# Reading a nanobody's interface with a GreA/GreB elongation factor

The nanobody covers a surface of strands and adjoining loops, where hydrophobic side chains lie among acidic ones. The target is a GreA/GreB family elongation factor from Gammaproteobacteria, possibly a single domain of it.

Target: MPTLNIIADTPADQERVFFSAWVLLENDKGEELLYRIMGADEFEMDKRYISLDSPLAQALLKKTFADQVQIRNEFQEIQYTVVDIQYGTEFIAD

Starting nanobody: QVQLQESGGGLVQAGGSLRLSCAASGNISKYSAMGWYRQAPGKEREFVAAINHNGRTAYADSVKGRFTISRDNAKNTVYLQMNSLKPEDTAVYYCASLGLGYWGQGTQVTVSS

The predicted pose of the binder on its target:
């Protein structure tokens, strides 16, 4: 009997940001921010979740360690640097 | 306040090696990513290499296979081992905290042909 290995929500390329990634960011003021990219049905389950549809999540897709993204609003432009990416139910800080 | 202090620069012949060090002090987060940038005269500063707290690394294409970044967390020190140096690697090398915008004073690396 073959063993079924169900790999749910874990992309093959875990070096890049995709759906379900935990992404640790630093902004240009030195603040560290931890988000997980989730669907619209899931983002209210945890305050760290952001919707895949959000401007930040869209900018982060396919990014990897050391990449930078800029998010602009009417008042300012904020630069974020990707400092870590993990997949799984929790982000492991050490 | 984060202070970054580079050392290890100098003059070397093409094909040679140098090791740069960057000592970090002050209130730096254990999650901070550290890296190296360089700036040659008349050119824009460019990314060279970075390492995060988990040891994940990134390199510019121009240095892959020749440069190795490493980190000694006990000493809060990041190293850049530069092998097979080329005249094109001549620049001031800056240590930086990638997210925080802190930079060292820079250390000159000169590669003669």
């Amino acid at each position: 009997m073959p063993t079924l290995n169900i790999i749910a929500d874990t992309p093959a390329d875990q070096e890049r940001v995709f759906f379900s990634a935990w992404v640790l960011l630093e902004n240009d003021k030195g603040e560290e921010l931890l988000y997980r990219i989730m669907g619209a049905d899931e983002f209210e389950m945890d305050k760290r979740y952001i919707s895949l549809d959000s401007p930040l999540a869209q900018a982060l897709l396919k990014k990897t360690f050391a990449d930078q993204v800029q998010i602009r609003n009417e008042f300012q432009e904020i630069q974020y640097t990707v400092v870590d990416i993990q997949y799984g139910t929790e982000f492991i800080a050490d | 306040q984060v202070q970054l202090q580079e050392s290890g620069g100098g003059l070397v012949q093409a094909g040679g090696s140098l090791r740069l060090s960057c000592a970090a002090s002050g209130n730096i987060s254990k999650y901070s990513a550290m890296g190296w940038y360089r700036q040659a005269p008349g050119k824009e500063r460019e990314f060279v290499a970075a390492i995060n707290h988990n040891g994940r690394t990134a390199y510019a294409d121009s240095v892959k296979g020749r440069f190795t970044i490493s980190r000694d967390n006990a000493k809060n020190t990041v190293y850049l081992q530069m092998n097979s140096l080329k005249p094109e690697d001549t620049a001031v090398y800056y240590c930086a905290s990638l997210g925080l915008g802190y930079w060292g004073q820079g250390t000159q690396v000169t590669v003669s042909s």

All structures and binding changes here are computed, and none is measured in a laboratory. Numbering runs sequentially along each chain, without an antibody scheme. Substitutions are always in the nanobody, and the residues they contact belong to the target. Each variant is built on and compared with the reference, the best design so far.

## The binding loops along the target's strands

What does S29D/T57I do? In CDR1, Ser29 hydrogen-bonds to the target's Glu32, while Thr57 in CDR2 only grazes Phe65.

Prediction: Affinity is lower, and the model finds no reliable binding arrangement. Aspartate beside a glutamate may be repelled, though the effect of Ile57 cannot be separated out.

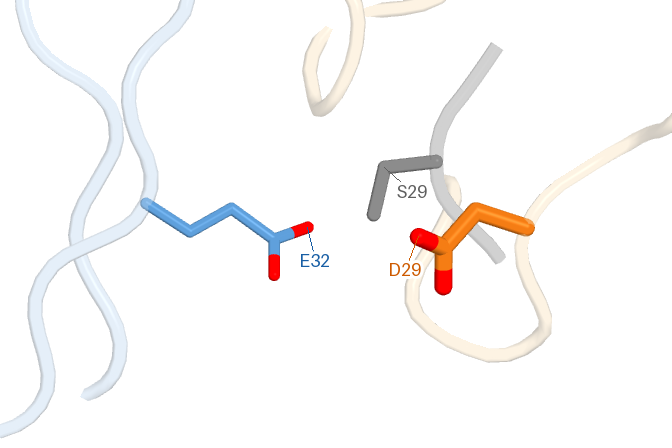
S29D is shown near Glu32, with the old side chain gray, the new one orange and target residues blue. Each close-up shows one of several predicted models, with close polar atoms joined by dashes; only those that persist from model to model count as bonds in the text.

How does Y31T/G99R fare? Tyr31 in CDR1 rests against the target's Leu24, Glu32 and Ala93. Gly99 in CDR3 lightly touches the stretch around Glu26, as well as Thr81.

Prediction: Computed affinity is much lower, with no dependable placement of the nanobody. Threonine may cover too little surface, arginine may not fit where glycine sits, or both.

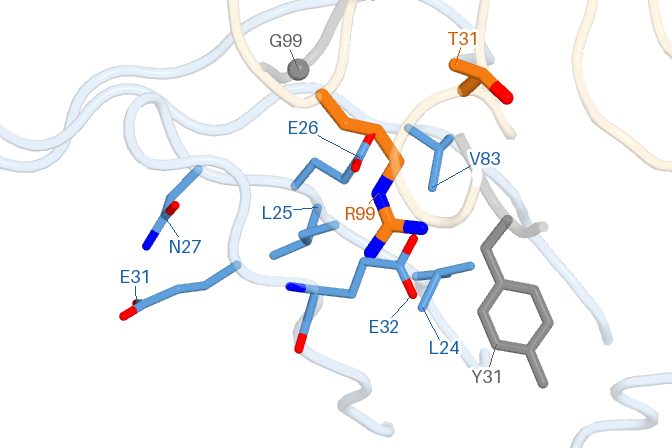
Y31T/G99R is laid onto the earlier design's pose, near Leu24, Glu26, Glu32 and Val83.

What follows from S32Y/I51L? Ser32 in CDR1 hydrogen-bonds to the target's Glu26, and Ile51 in CDR2 just brushes Phe65.

Prediction: Predicted affinity is higher, and this variant becomes the reference. Tyr32 lies against Leu24 and Val83 and both contacts and hydrogen-bonds to Asp84, while Leu51 stays peripheral. The nanobody's Asn52 gains a hydrogen bond to Asp84 and its Leu98 reaches Phe65 and Val83, although Ser29 and Tyr31 give up contacts. Tyrosine is the likelier contributor, since its ring and hydroxyl suit a hydrophobic patch with an acidic rim.

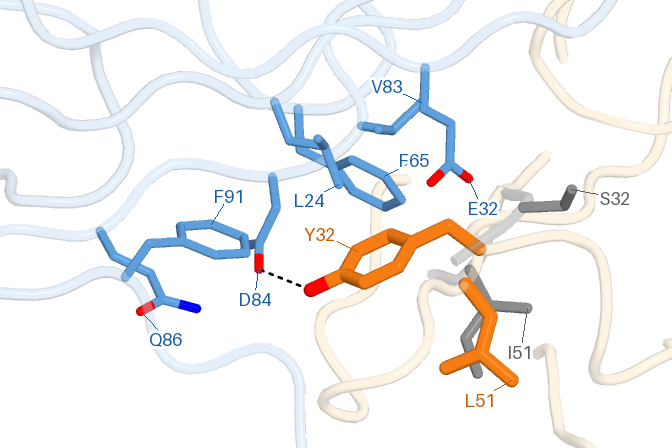
S32Y/I51L is shown with Leu24, Phe65, Val83 and Asp84.

What about Y32S/R56V? Tyr32 covers the target's Leu24, Val83 and Asp84. Arg56 in CDR2 lies against Phe65 and Ile85, forms a salt bridge with Asp84 and hydrogen-bonds to the Ile85 backbone.

Prediction: The pair is predicted to be strongly deleterious, leaving no trustworthy model of the complex. The starting design docks with Ser32, so losing arginine's reach and charge probably adds to the cost of losing the ring.

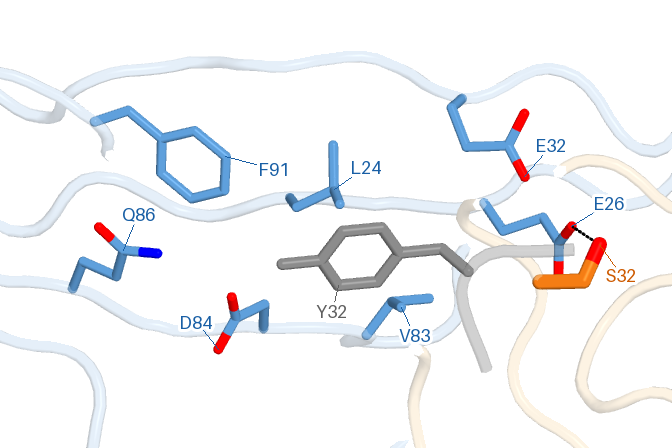
Y32S is shown beside Leu24, Val83 and Asp84.

How does binding respond to N52S/L100S? Asn52 in CDR2 contacts the target's Phe65 and hydrogen-bonds to Asp84 and the Val83 backbone. Leu100 in CDR3 skims Gln68 and Gln79.

Prediction: Expected affinity is far lower, and no binding mode is convincing. Serine may be too short to replace asparagine's bonds, though Leu100 could also matter to its own loop.

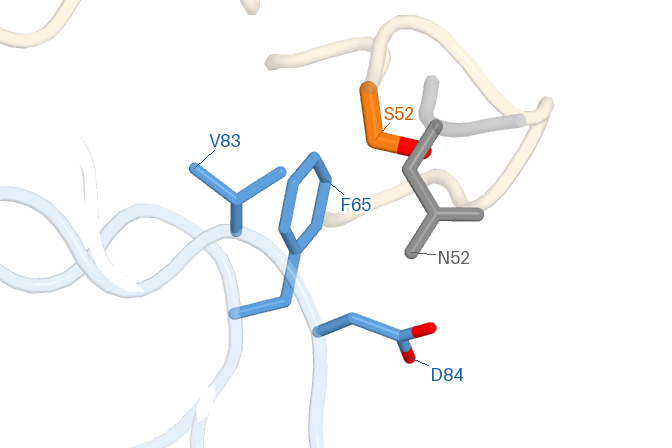
N52S is shown with Phe65, Val83 and Asp84.

What is the effect of Y32G/L51H? Tyr32 spans the target's Leu24, Val83 and Asp84, whereas Leu51 hardly meets Phe65.

Prediction: Modelled affinity is much lower, and the docking is uncertain. Glycine offers no side chain to the patch and may loosen CDR1, while histidine could disturb the nanobody's own packing.

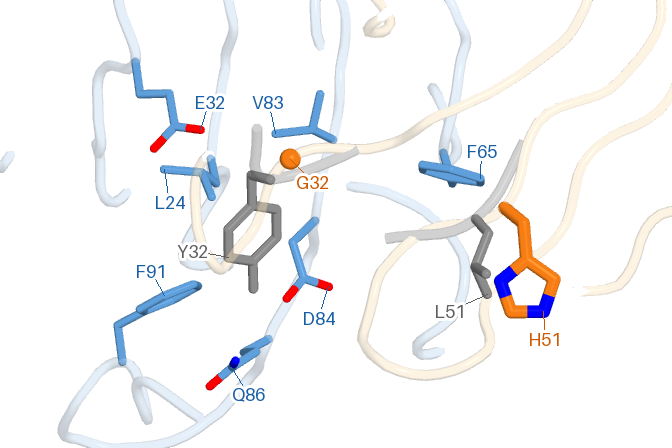
Y32G/L51H is shown with Leu24, Phe65, Val83 and Asp84.

## The acidic rim and the loop edges

What happens with N54R/R56K in CDR2? Asn54 hydrogen-bonds to the target's Asp84. Arg56 pairs with the same aspartate and contacts Phe65 and Ile85.

Prediction: The pair is predicted to be beneficial and is carried forward. Arg54 forms a salt bridge with Asp84 and leans on Gln86, while Lys56 pairs with Glu15 and still contacts Phe65. The nanobody's Asn52 loses its bond to Asp84. Giving each of these acidic residues its own positive partner plausibly explains the gain.

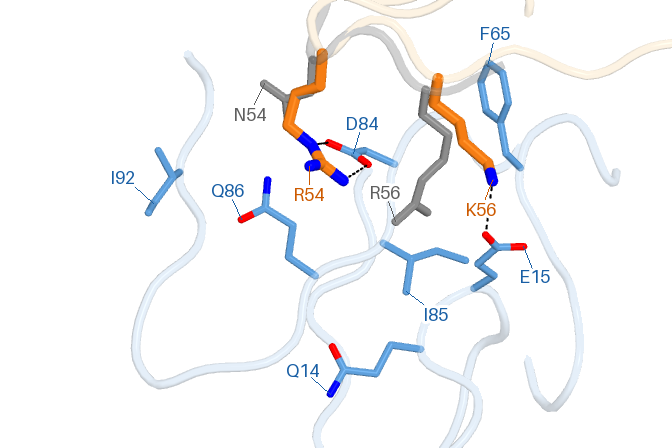
N54R/R56K is shown among Glu15, Phe65, Asp84 and Gln86.

Where does H53R/G101K lead? His53 in CDR2 grazes the target's Ala93, and Gly101 in CDR3 brushes Asp28 and Gly30.

Prediction: Predicted affinity is higher, making this the new reference. Lys101 settles against Lys29 and Gly30, while Arg53 only skims Ala93 and Asp94. The added contact may help, as may extra positive charge near an acidic surface, but neither substitution is tested alone.

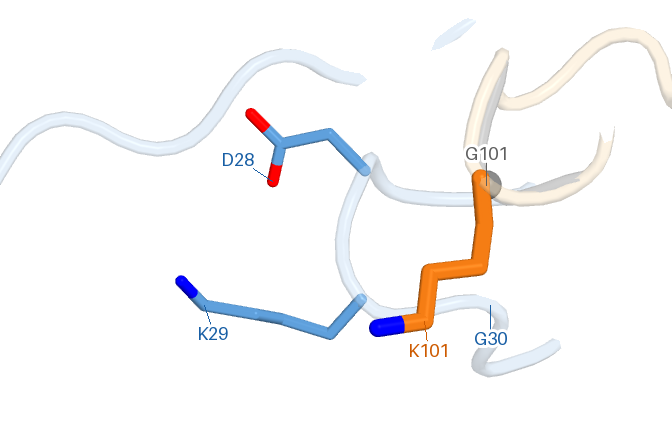
G101K is shown beside Asp28, Lys29 and Gly30.

## Around Phe65 and Val83

How does A58G/Y102R compare? Ala58 in CDR2 sits against the target's Phe65, and Tyr102 in CDR3 has only slight contact with Gly30.

Prediction: Computed affinity is far lower. Gly58 nearly loses Phe65, and Arg102 finds no stable partner. The nanobody shifts, moving its Tyr32 from Leu24 and Val83 toward Gly30. Alanine's methyl group may help seat the binder, though Tyr102 may also support CDR3.

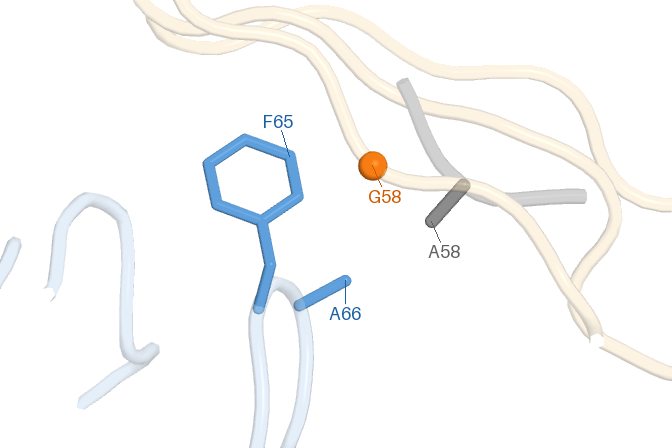
A58G is shown with Phe65 and Ala66.

What does L98H/L100V do in CDR3? Leu98 contacts the target's Phe65, Ala66, Thr81 and Val83, and its backbone hydrogen-bonds to Thr81. Leu100 skims Gln68 and Gln79.

Prediction: These substitutions are predicted to be strongly deleterious. His98 keeps only its packing with Ala66 and Thr81, Val100 grazes Asp28, and the nanobody's Ser97 loses its hydrogen bond to Glu26. A flat, polar histidine probably fills this hydrophobic spot less well than leucine.

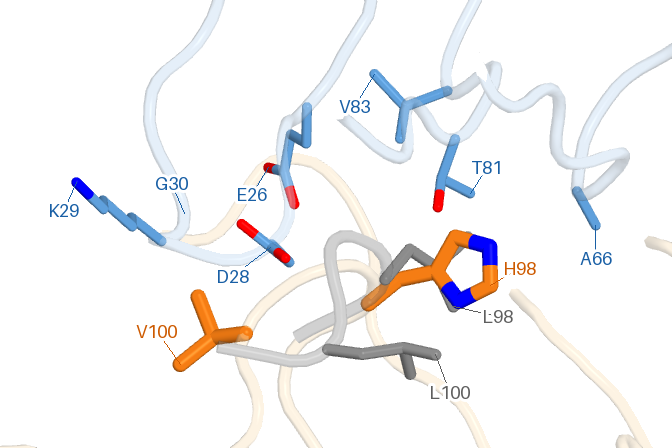
L98H/L100V is shown with Asp28, Ala66, Thr81 and Val83.

What comes of A33N/N52K? Ala33 in CDR1 nestles against the target's Phe65 and Val83. Asn52 contacts Phe65 and hydrogen-bonds to the Val83 backbone.

Prediction: Expected affinity is much lower. Lys52 gains salt bridges with Asp84 and Asp94 but lacks the backbone bond, Asn33 loses Phe65, and the nanobody's Tyr32 leaves Leu24 and Val83. The larger side chains may crowd the center in a way that new charge pairs cannot offset.

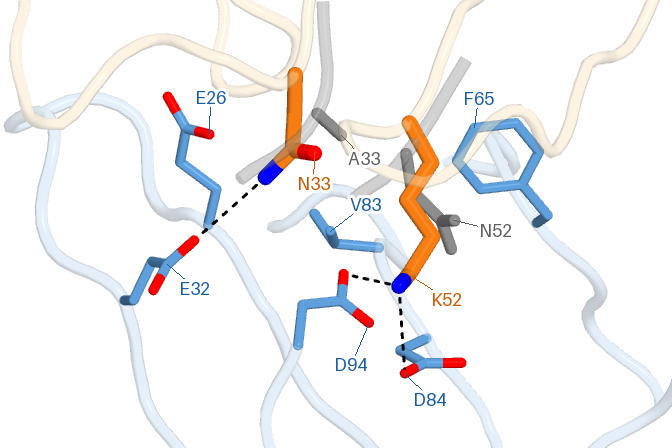
A33N/N52K is shown with Phe65, Val83, Asp84 and Asp94.

How does G99S/L100I fare? The backbone of Gly99 hydrogen-bonds to the target's Glu26, while Leu100 sits at the fringe by Gln68 and Gln79.

Prediction: Modelled affinity is lower. Ser99 hydrogen-bonds to Glu26 and Thr81, and Ile100 meets Lys29. However, the nanobody's Ser97 loses its bond to Glu26, and its Leu98 loses both Val83 and the backbone bond to Thr81. The new contacts seem to come at the expense of CDR3's fit.

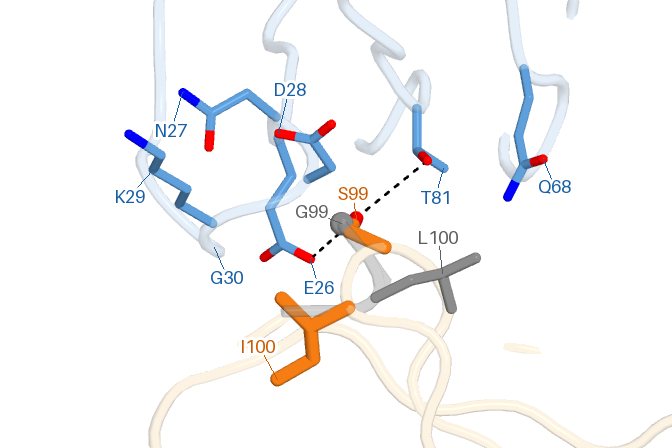
G99S/L100I is shown with Glu26, Lys29 and Thr81.

## Asp84 and its neighbors

What follows from A33L/R54L? Ala33 touches the target's Phe65 and Val83, while Arg54 pairs with Asp84 and rests on Gln86.

Prediction: The combination is predicted to be highly deleterious. Leu33 retains only Phe65, and Leu54 lies against Asp84, Phe91 and Ala93. The nanobody shifts and its Tyr32 leaves Leu24 and Val83, although Arg53 and Lys56 find new salt bridges. Crowding at position 33 and lost charge at 54 are both plausible causes.

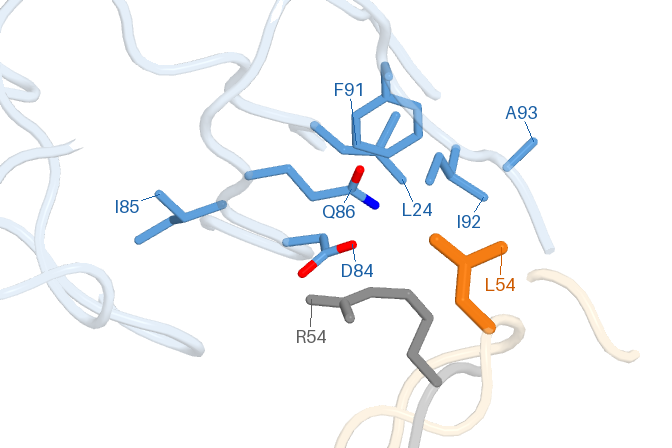
R54L is shown with Asp84, Gln86, Phe91 and Ala93.

What about R53K/R54Y? Arg53 lightly touches the target's Ala93 and Asp94, and Arg54 engages Asp84 and Gln86.

Prediction: Predicted affinity is lower. Lys53 hydrogen-bonds to the Ala93 backbone, and Tyr54 to the backbone from Ile92 to Asp94. Bonds to this probably flexible chain end appear to be a poor trade for the Asp84 salt bridge.

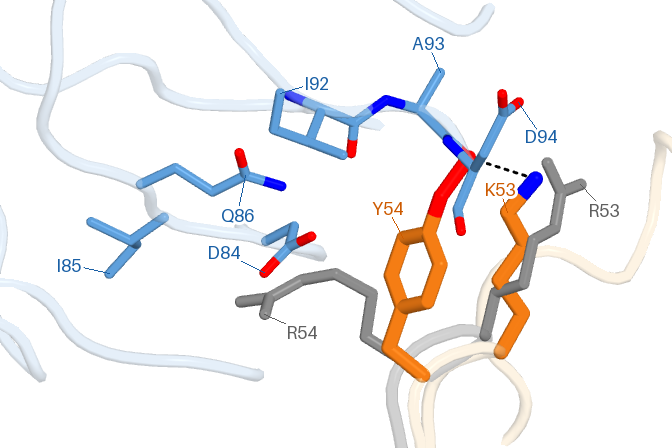
R53K/R54Y is shown with Asp84, Gln86, Ile92, Ala93 and Asp94.

What is the effect of L51Y/R53Y? Leu51 brushes the target's Phe65, and Arg53 skims Ala93 and Asp94.

Prediction: The pair is predicted to be about neutral, so the reference stays. Tyr51 remains peripheral, but Tyr53 takes over Leu24, Val83 and the Asp84 hydrogen bond from the nanobody's Tyr32. Its Ser29 and Tyr31 regain their starting contacts. One tyrosine replacing another on the same patch would explain the even result.

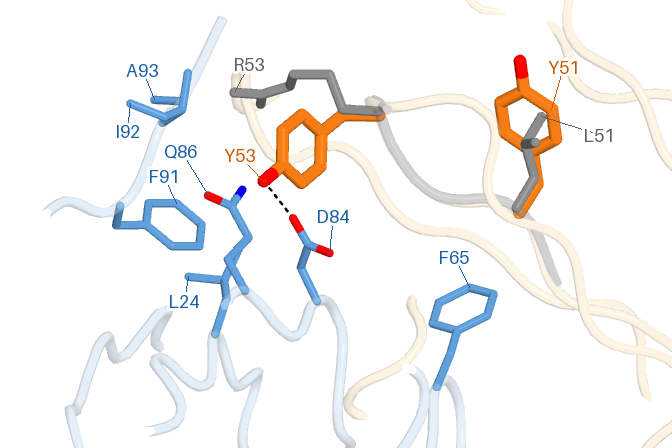
L51Y/R53Y is shown with Leu24, Phe65 and Asp84.

How does Y32I/T57W compare? Tyr32 covers the target's Leu24 and Val83 and hydrogen-bonds to Asp84, while Thr57 grazes Phe65.

Prediction: Computed affinity is lower. Ile32 makes only a backbone hydrogen bond to Glu32, Trp57 stays marginal, and the nanobody's Leu98 loses Val83. Hydrophobicity alone seems insufficient at position 32, as isoleucine lacks tyrosine's reach and hydroxyl.

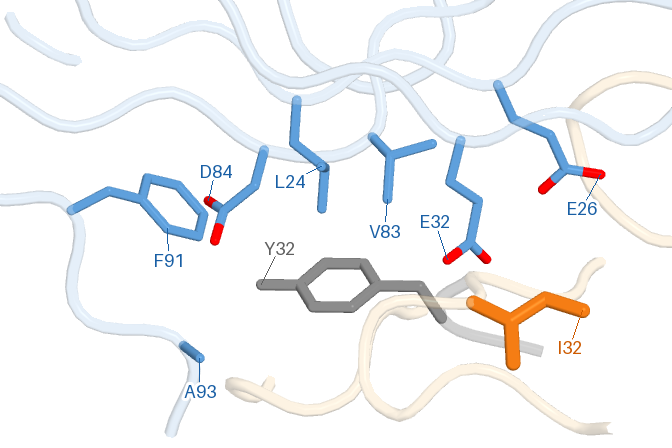
Y32I is shown with Leu24, Glu32, Val83 and Asp84.

What happens with Y32S/A33T? Tyr32 contacts the target's Leu24, Val83 and Asp84, and Ala33 contacts Phe65 and Val83.

Prediction: Expected affinity is far lower. Thr33 keeps alanine's partners, but Ser32 has no lasting contact. The nanobody's Arg53 gains a salt bridge with Glu32, while its Arg54, Ser97 and Lys101 each lose a contact. The vacated patch is a likely cause, perhaps compounded by threonine's bulk.

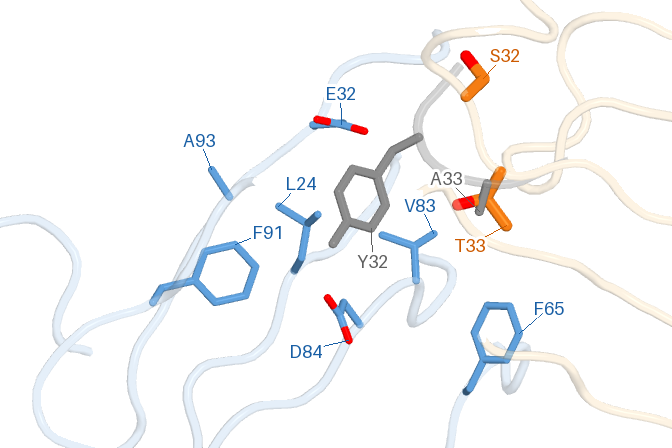
Y32S/A33T is shown with Leu24, Phe65, Val83 and Asp84.

## What this surface asks of a binder

The best design carries S32Y/I51L/H53R/N54R/R56K/G101K. Its predicted affinity is much higher than the starting design's, and its interface is modelled with confidence.

Final nanobody: QVQLQESGGGLVQAGGSLRLSCAASGNISKYYAMGWYRQAPGKEREFVAALNRRGKTAYADSVKGRFTISRDNAKNTVYLQMNSLKPEDTAVYYCASLGLKYWGQGTQVTVSS

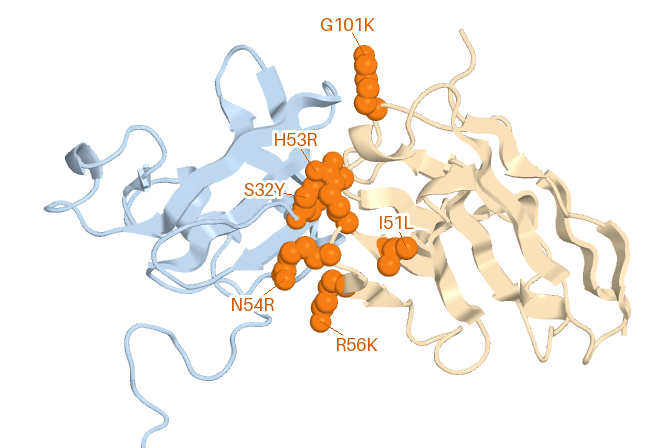
The final complex is shown with the target pale blue, the binder pale orange and side chains that differ from the start as orange spheres.

The predictions favor a close fit around the target's Phe65, Ala66 and Val83. The nanobody supplies this with small alanines at 33, 50 and 58, hydrophobic Phe47 and Leu98, and Asn52, which bonds to the Val83 backbone. They also favor a tyrosine spanning the target's Leu24, Val83 and Asp84, provided by position 32 or, in a comparable variant, by 53.

At the rim, long positive side chains at the nanobody's 54 and 56 suit the target's Asp84 and Glu15. In CDR3, Ser97 and the Gly99 backbone hold the target's Glu26, and Lys101 rests on Lys29 and Gly30.

Because the substitutions come in pairs, individual effects remain inferences. Still, the predictions argue against enlarging the nanobody's Ala33 or Gly99, replacing Asn52 or Leu98, removing the charge at 54 or 56, or leaving the tyrosine's patch empty. New hydrogen bonds and salt bridges are not favored when they displace this central packing.